# Antibody design review: a loop and helix site on TRIM40

This site asks an antibody to cover exposed hydrophobic side chains and pair with the backbone of cysteine-rich loops, while accommodating charges of both signs nearby. The target is the E3 ubiquitin ligase TRIM40 from the nasuta subgroup, possibly a single domain of it. Nothing here has been made or assayed; all structures and binding effects are predictions.

Target sequence: MNADSDVCPICLCPKRRIVSIRCKHTFCKNCLKDYYAISDVKTCPMCRAPFEYYIRESFGSIRIVFLN

Starting antibody Fv: VH: EVQLVESGGGLVQPGGSLRLSCAASGFPFKYYSINWVRQAPGKGLEWVGFIRGRRGGYTTEYSTSVKGRFTISRDNSKNTLYLQMNSLRAEDTAVYYCARGLLGNKADFWGQGTLVTVSS VL: DIQMTQSPSSLSASVGDRVTITCRASSSNNFLHWYQQKPGKAPKLLIYDISNLQSGVPSRFSGSGSGTDYTLTISSLQPEDFATYYCQQFEGMQVTFGQGTKLEIK

Folding the sequences together gives this model.
């Protein structure tokens, strides 16, 4: 598996306000939230691994935010 | 069903201008990036540019071969993509496709193309 | 700029053969896709993000690779697979296609 790109696969822009999901792929926070709300299949845009939360790292802490 | 239909191709002289249209239906157009890709007769595929969907702010990117001469725009109320081509050259002669860009800009649906011929 | 080198440029093969087509990119990422194009037709997406099979594409098609080297494999060539194949990468806000591989019947 290649290193994760600094371009968000959803918006095709440089990633902003980066979050990850359980498969370790990363996205813009708002892009991932919109994708999750719109998609019938709740799977990673990159590898199709299912997910129900994202992980946000800031200020040396980890926050888990559920999308359901 | 998803459909993309290009139109506006034709014969034009070098230095001329032409505007292509791509009519979209069967999907929520404003959320998708759309590419223009061209293919010269007997040659391979060449990317022209794309316009992003709503999350990307409808911004554009262009190949170096057309930047400054071509402009991509969209009218989301008409589900229509446009390619304005100025300062046309013989090497711009090609079939022009519009192609819907999904995640990672994979082009999962293509129109059938419209031919642009640039010749004196 | 992203440079895509696709090889071979043409290939002759028989029905039933295993065929491998390669694509070398100037930089690595996961946004690498494969397309099939038949004469007079628009391209058709086969493989996306290196190895994911597009819906409706037969399982004899597969994709692999990492770093800068990527392959499309057809495990048992069928008559309808004679076409031109292109790789495509999205990197640095640019889309680049390989030069194409024409697959012909032997």
């Amino acid at each position: 598996m290649n290193a994760d790109s600094d371009v968000c696969p959803i918006c095709l822009c440089p990633k902003r306000r980066i979050v990850s999901i359980r498969c370790k792929h990363t996205f813009c926070k708002n892009c991932l939230k919109d994708y999750y709300a719109i998609s019938d299949v709740k799977t990673c845009p990159m590898c199709r691994a299912p997910f129900e939360y994202y992980i946000r790292e800031s200020f040396g802490s980890i926050r888990i935010v559920f999308l359901n | 069903e998803v459909q993309l239909v290009e139109s506006g191709g034709g014969l034009v002289q070098p230095g001329g201008s032409l505007r292509l249209s791509c009519a979209a239906s069967g999907f929520p157009f404003k959320y998708y990036s759309i590419n223009w890709v061209r293919q010269a007769p007997g040659k391979g595929l060449e990317w022209v540019g794309f316009i992003r969907g709503r999350r990307g702010g409808y911004t554009t990117e262009y190949s170096t071969s057309v930047k400054g001469r071509f402009t991509i725009s969209r009218d989301n109320s008409k589900n229509t993509l446009y390619l304005q081509m100025n300062s046309l050259r013989a090497e711009d002669t090609a079939v022009y496709y519009c192609a819907r860009g999904l995640l990672g800009n994979k082009a999962d649906f293509w129109g059938q193309g419209t031919l642009v011929t640039v010749s004196s | 700029d992203i440079q895509m080198t696709q090889s071979p440029s043409s290939l002759s093969a028989s029905v039933g053969d295993r065929v491998t087509i390669t694509c070398r990119a100037s930089s690595s990422n996961n946004f690498l896709h494969w397309y099939q194009q038949k004469p007079g037709k628009a391209p058709k997406l086969l493989i996306y993000d290196i190895s994911n099979l597009q819906s409706g594409v037969p399982s004899r098609f597969s994709g692999s690779g990492s770093g800068t080297d990527y392959t499309l494999t057809i495990s048992s060539l069928q008559p309808e697979d004679f076409a031109t194949y292109y790789c495509q990468q999205f990197e640095g806000m640019q889309v680049t296609f390989g030069q194409g591989t024409k697959l012909e019947i032997k």

Numbering runs sequentially along each chain, not by an antibody scheme. At the start, heavy Phe50, Arg52 and Asn105 and light Phe90 surround target Leu12, while heavy Arg55 and Leu103 reach the neighboring helix. Each trial modifies the working design, the best one so far.

## 1. Heavy Arg52Lys

Heavy Arg52, in CDR-H2, hydrogen-bonds to the backbone of target Leu12 and lies against Leu12 and Cys13. With lysine in its place, the design ranks lower, so arginine stays.

Lysine makes the same contacts, leaving no local explanation. New hydrogen bonds form elsewhere, but heavy Leu103 loses target Ile10 and light Met93 loses target Pro14, which may contribute.

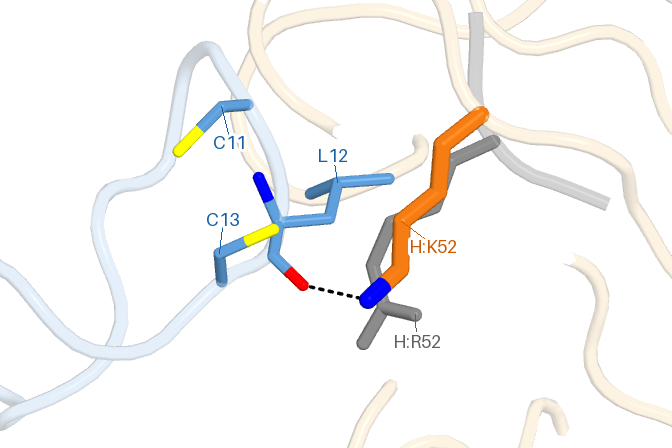
Heavy Arg52Lys, with the old side chain gray, the new one orange and target Cys11, Leu12 and Cys13 blue. In every panel, a dashed line is a polar contact in that particular model; some don't hold up in repeat predictions, and the text doesn't count them.

## 2. Heavy Ser33His and Arg55Asn

Heavy Ser33, in CDR-H1, only grazes target Leu12. Heavy Arg55, in CDR-H2, contacts target Asn30 and forms a salt bridge with Asp34. The pair of mutations is predicted to boost binding and enters the working design.

Histidine hydrogen-bonds to the backbone of target Ile10 and covers Cys11 and Leu12. Asparagine hydrogen-bonds to target Asp34 and nestles against Cys11 and Cys31. A closer fit plausibly outweighs the lost salt bridge, though neither mutation can be credited alone.

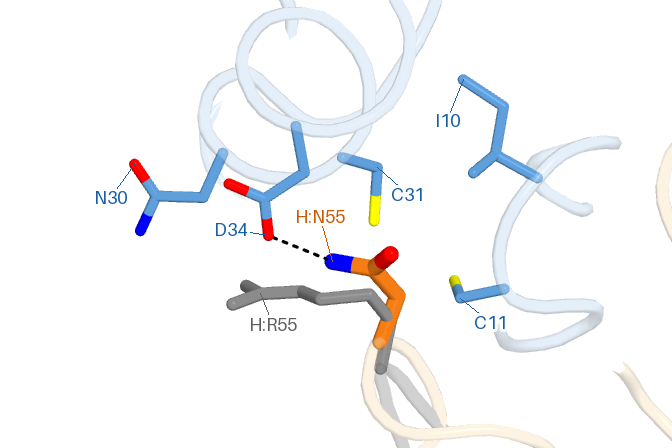
Heavy Arg55Asn with target Ile10, Cys11, Asn30, Cys31 and Asp34.

## 3. Heavy Gly57Arg

Heavy Gly57, in CDR-H2, has no lasting contact with the target. Arginine leaves predicted affinity about level and is not kept. It brings a positive charge near target Arg16 and finds no favorable partner.

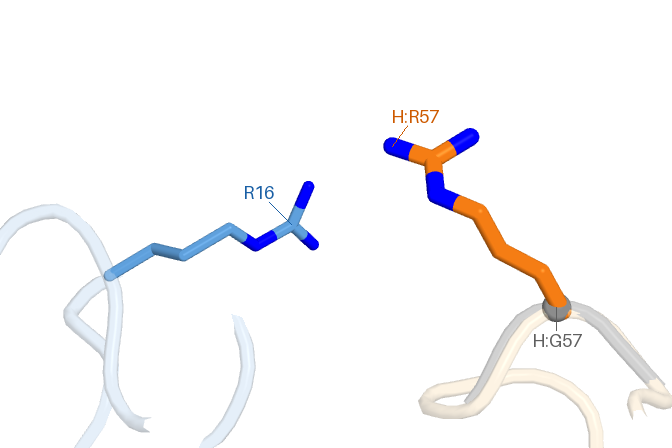
Heavy Gly57Arg with target Arg16.

## 4. Heavy Tyr31Ile and Phe50Thr

Heavy Tyr31, in CDR-H1, rests on target Ile38, and heavy Phe50, in CDR-H2, on target Leu12. The predicted effect of replacing both is negative, and the rings stay.

Isoleucine still reaches target Ile38, but threonine makes no stable contact. Uncovering target Leu12 is the likelier cost, although the trial does not separate the mutations.

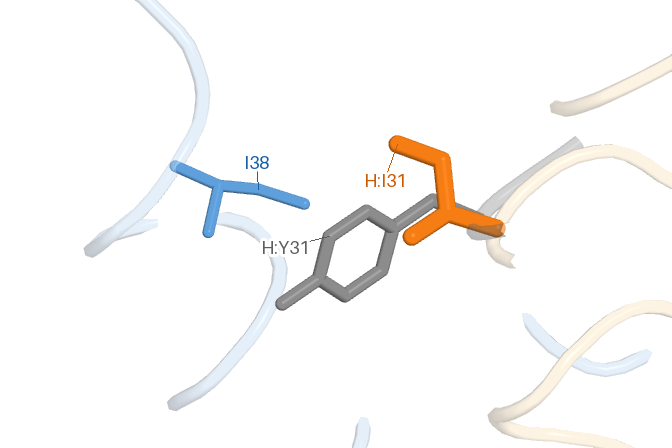
Heavy Tyr31Ile with target Ile38.

## 5. Heavy Tyr58Asp and Gly104Arg

Heavy Tyr58, in CDR-H2, has no regular target partner. Heavy Gly104, in CDR-H3, shares a backbone-to-backbone hydrogen bond with target Pro9. The double mutant ranks higher and becomes the working design.

Arginine keeps that bond, lies along target Pro9 and Met46, and hydrogen-bonds to the backbone of Pro45. Heavy Pro28, Tyr31 and Leu102 also gain contacts on the target helix. Arginine's long stem and polar tip probably suit this loop, but the aspartate, which stays out of contact, could help indirectly.

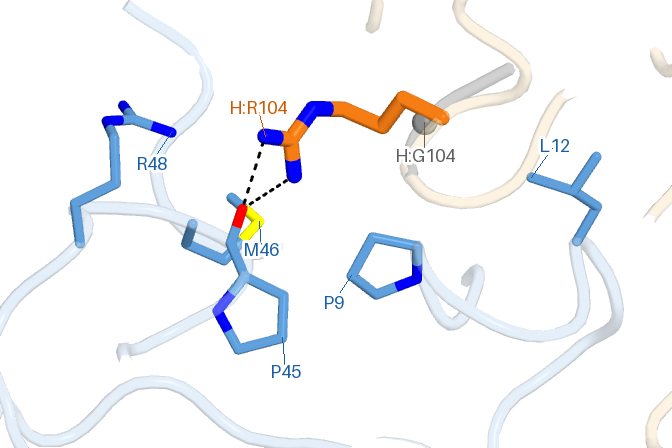
Heavy Gly104Arg with target Pro9, Leu12, Pro45, Met46 and Arg48.

## 6. Heavy Arg52Lys and Leu103Met

Heavy Arg52 now hydrogen-bonds to the backbone of target Cys11 and Leu12. Heavy Leu103, in CDR-H3, sits against target Tyr35 and Pro45. This variant is expected to be a much weaker binder and is dropped.

Methionine preserves leucine's contacts, whereas lysine loses the bond to target Cys11. Together with trial 1, this suggests that arginine's broad guanidinium group suits the loop better than a single amine, though methionine may add to the penalty.

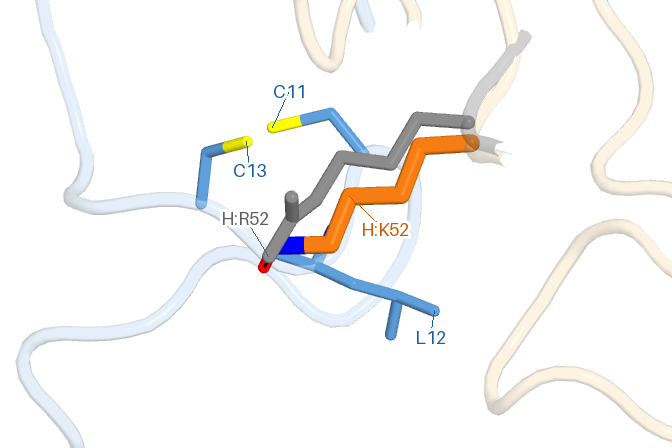
Heavy Arg52Lys with target Cys11, Leu12 and Cys13.

## 7. Heavy Arg52Ser and light Ser28Pro

Heavy Arg52 holds the target loop from Cys11 to Cys13, while light Ser28, in CDR-L1, has no consistent contact. Predicted affinity is far lower with these mutations, and neither is kept.

The complex cannot be modelled reliably, so the new contacts are unknown. Serine is probably too short to replace arginine, and proline might also distort its own loop.

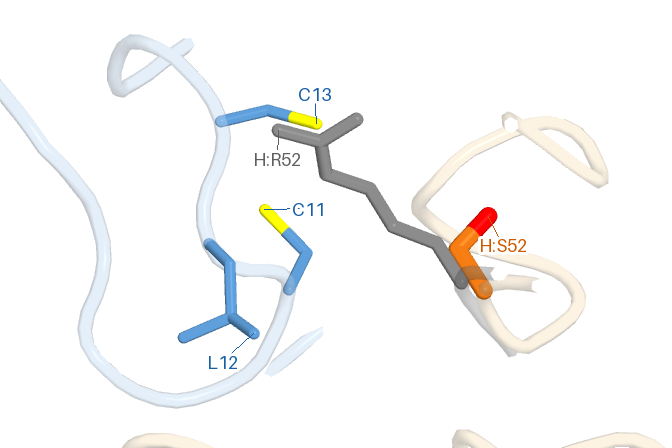
Heavy Arg52Ser with target Cys11, Leu12 and Cys13.

## 8. Heavy Gly53Asn

Heavy Gly53, in CDR-H2, makes no sustained contact with the target. The predicted effect of asparagine is positive, and it joins the working design.

The new side chain merely brushes target Ile10 and Cys11. Heavy Tyr32 gains target Ile38, while some other contacts lapse. The contacts do not clearly explain the gain, which may reflect a small shift in how the loops sit.

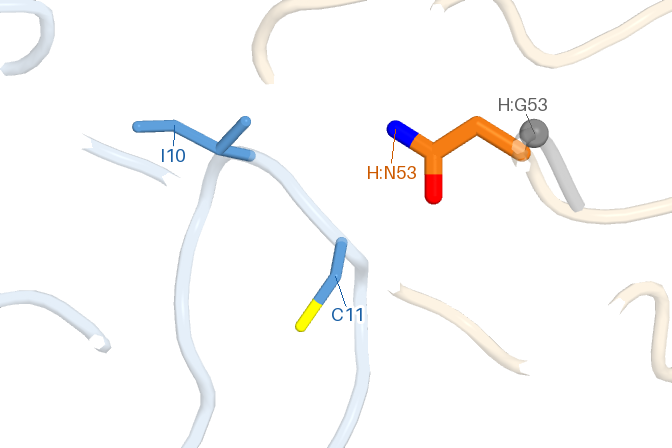
Heavy Gly53Asn with target Ile10 and Cys11.

## 9. Heavy His33Ile and Leu103Val

Heavy His33 bonds to the backbone of target Ile10 and covers Cys11 and Leu12; heavy Leu103 meets target Tyr35 and Pro45. The variant ranks about the same, leaving the working design unchanged.

Isoleucine keeps only the contact with target Leu12, and valine retains leucine's partners. Heavy Asn53 now bonds to the backbone of target Ile10, possibly compensating for the missing histidine.

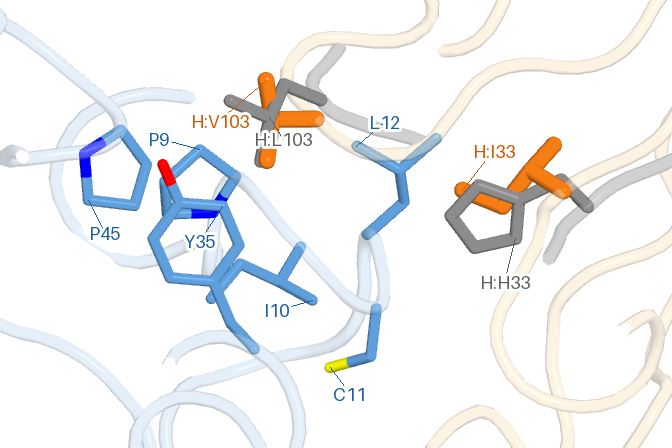
Heavy Leu103Val and His33Ile with target Ile10, Cys11, Leu12, Tyr35 and Pro45.

## 10. Heavy Leu103Lys and light Phe90Trp

Heavy Leu103 occupies the patch formed by target Tyr35 and Pro45, and light Phe90, in CDR-L3, touches target Leu12. The mutations are predicted to diminish binding sharply and are discarded.

The antibody docks differently. Lysine leaves the patch to contact target Ile10 and form a salt bridge with Asp34, while tryptophan still meets target Leu12. Either a charge at a hydrophobic position or the bulkier ring could upset the original fit.

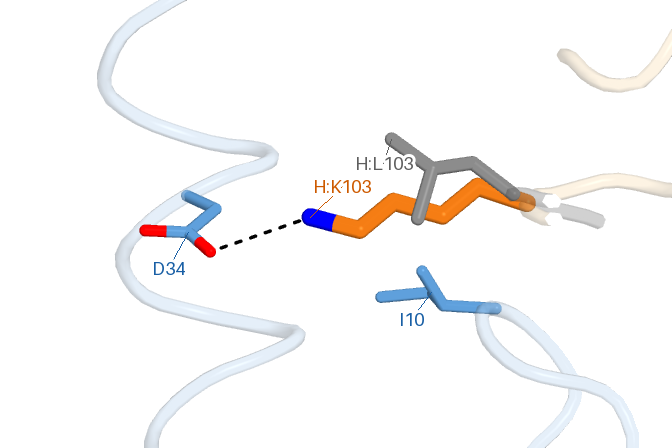
Heavy Leu103Lys with target Ile10 and Asp34, the old binder overlaid on the new pose.

## 11. Heavy Gly56Arg

Heavy Gly56, in CDR-H2, lies just within reach of target Cys11 and Cys13. The arginine variant ranks far lower, so glycine remains.

Arginine contacts target Cys11, Cys13 and Arg16 and hydrogen-bonds to the backbone of Pro14. Repulsion from target Arg16 may outweigh these additions. A nearby positive charge is tolerated in trial 3, however, so tighter crowding or the loss of glycine's flexibility probably matters too.

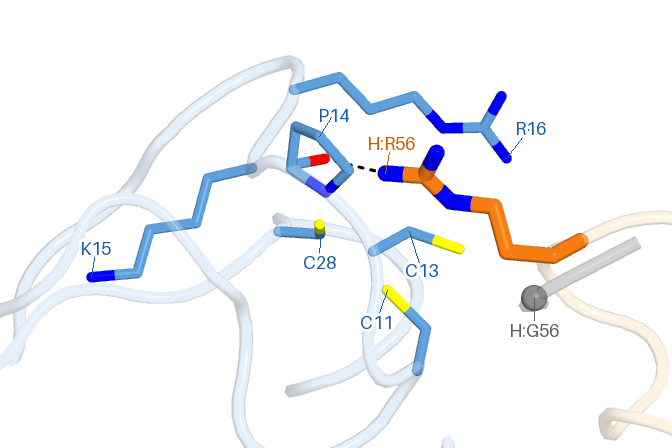
Heavy Gly56Arg with target Cys11, Cys13, Pro14 and Arg16.

## 12. Heavy Leu103Pro and Lys106Arg

Within CDR-H3, heavy Leu103 leans on target Tyr35 and Pro45, while heavy Lys106 has no settled partner. The double mutant is expected to be a weaker binder and is set aside.

Proline keeps leucine's contacts and adds target Ile10, and the new arginine stays unengaged. Heavy Arg104 switches its hydrogen bond from the backbone of target Pro45 to that of Met46, hinting that proline reshapes the loop unfavorably.

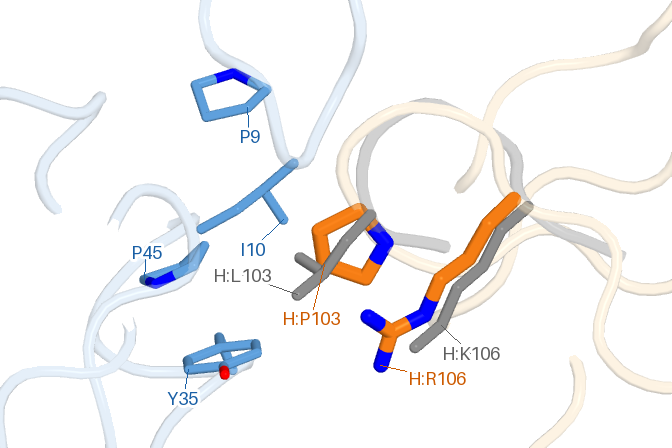
Heavy Leu103Pro and Lys106Arg with target Pro9, Ile10, Tyr35 and Pro45.

## 13. Heavy Asn55Asp and Leu102Gly

Heavy Asn55 touches target Cys31 and hydrogen-bonds to Asp34. Heavy Leu102, in CDR-H3, rests on target Tyr35. Predicted affinity is much lower for this pair, and it is rejected.

The binding orientation changes, with aspartate skimming target Cys13 and Pro14 and glycine out of contact. Repulsion from target Asp34 and lost packing against Tyr35 are both plausible causes.

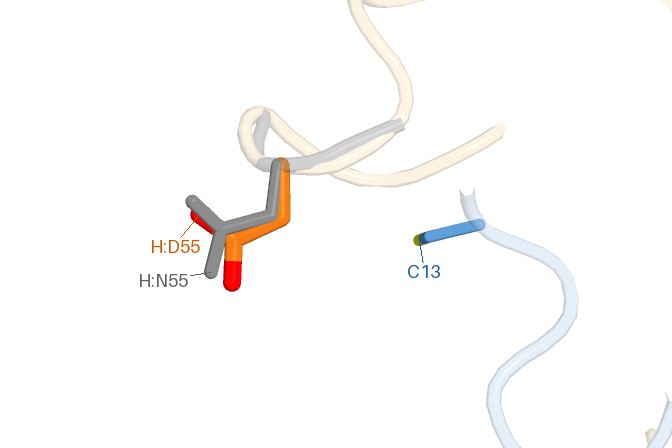
Heavy Asn55Asp with target Cys13, the old binder overlaid on the new pose.

## 14. Heavy Tyr32Ser

Heavy Tyr32, in CDR-H1, lies against target Ile38. Serine is predicted to diminish binding, so tyrosine is retained.

That contact disappears, and heavy Pro28, Tyr31 and Leu102 also lose contacts on the helix. The ring appears to support this whole cluster, and new bonds to the target's loop backbone do not make up for it.

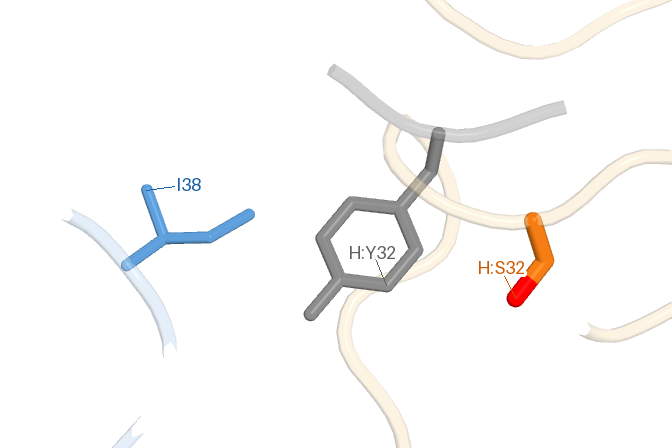
Heavy Tyr32Ser with target Ile38.

## 15. Heavy Leu102Arg and Arg104Tyr

Heavy Leu102 contacts target Tyr35, and heavy Arg104 bonds to the backbone of target Pro9 and Pro45. The combination ranks lower and is not adopted.

The new arginine spans target Tyr35 and Ile38 and hydrogen-bonds to Ser39, but heavy Pro28 and Tyr32 lose target Ile38. Tyrosine keeps the bond to target Pro9 but lacks the one to Pro45. Either loss could explain the result.

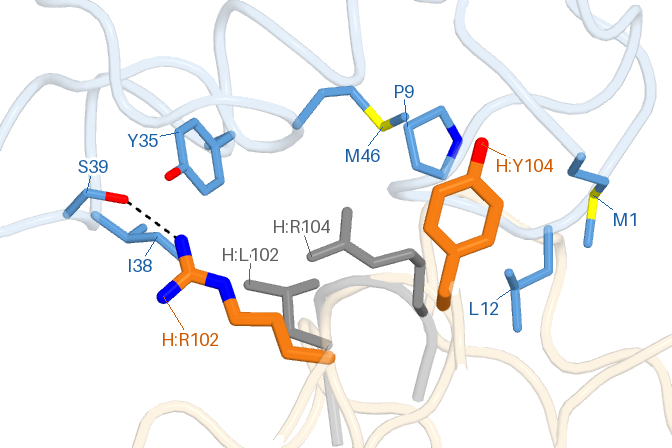
Heavy Arg104Tyr and Leu102Arg with target Pro9, Tyr35, Ile38, Ser39 and Met46.

## 16. Heavy Lys106Tyr

Heavy Lys106 has no persistent target contact. The predicted effect of tyrosine is roughly neutral, and lysine stays. The ring only grazes target Arg48, suggesting a peripheral position.

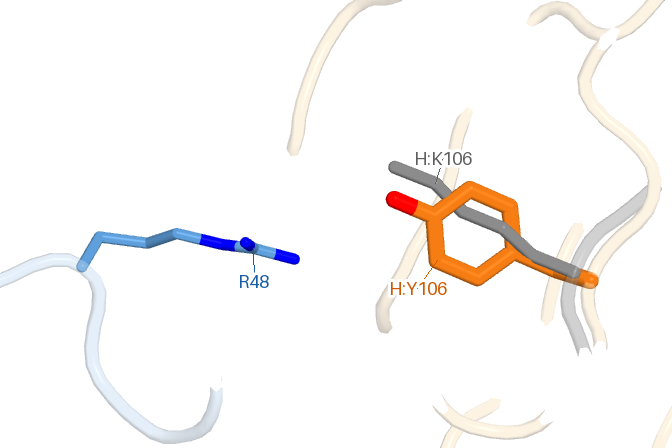
Heavy Lys106Tyr with target Arg48.

## 17. Heavy Pro28Ile

Heavy Pro28, in CDR-H1, touches target Ile38. Predicted affinity is essentially unchanged with isoleucine, which is not carried forward.

Isoleucine scarcely reaches target Ile38. Heavy Tyr31 gains a hydrogen bond to target Asp34 while heavy Arg104 loses its backbone bond to target Pro9, so gains and losses may cancel.

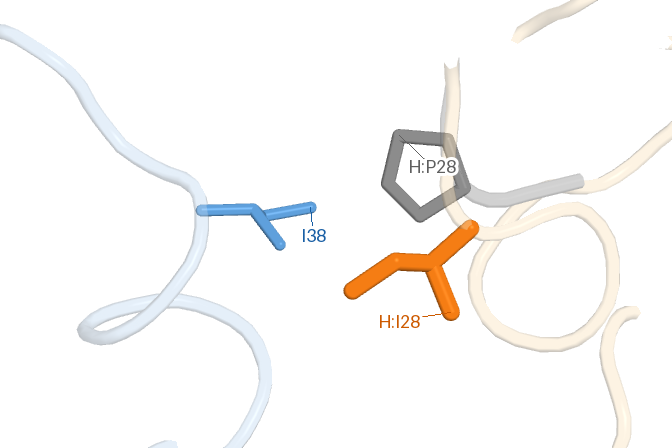
Heavy Pro28Ile with target Ile38.

## What the predictions favor

The best design comes from trial 8 and carries heavy Ser33His, Gly53Asn, Arg55Asn, Tyr58Asp and Gly104Arg. It ranks far higher than the start, and its interface is modelled with confidence.

Final sequence: VH: EVQLVESGGGLVQPGGSLRLSCAASGFPFKYYHINWVRQAPGKGLEWVGFIRNRNGGDTTEYSTSVKGRFTISRDNSKNTLYLQMNSLRAEDTAVYYCARGLLRNKADFWGQGTLVTVSS VL: DIQMTQSPSSLSASVGDRVTITCRASSSNNFLHWYQQKPGKAPKLLIYDISNLQSGVPSRFSGSGSGTDYTLTISSLQPEDFATYYCQQFEGMQVTFGQGTKLEIK

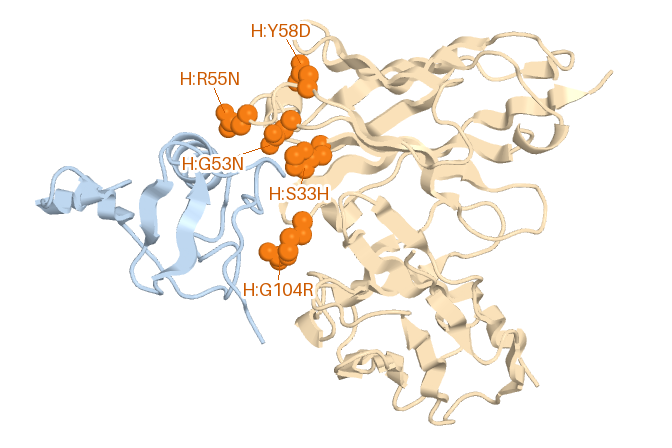
The final complex, with the target pale blue, the binder pale orange and side chains that differ from the start as orange spheres.

The predictions favor enclosing target Leu12 while hydrogen-bonding to the backbone around it. Heavy Arg52 is the clearest preference, supported by aromatic rings at heavy 50 and light 90. Asparagine is preferred to glycine at heavy 53, while heavy 33 accepts histidine or, alongside heavy Val103, isoleucine. Heavy Arg104 appears to suit the backbone of target Pro9 and Pro45.

Along the helix, they favor heavy Tyr32 against target Ile38, aliphatic side chains at heavy 102 and 103 against target Tyr35, and a neutral hydrogen-bond donor at heavy 55 facing target Asp34.

Single mutations argue against lysine at heavy 52, serine at heavy 32 and arginine in place of heavy Gly56. Paired mutations warn, less specifically, against shrinking heavy 50 or 102, an acid at heavy 55, and lysine or proline at heavy 103. The substitutions tried at heavy 28, 57 and 106 offer no predicted gain. Throughout, extra contacts are a poor guide to predicted affinity when they crowd like charges or displace existing packing.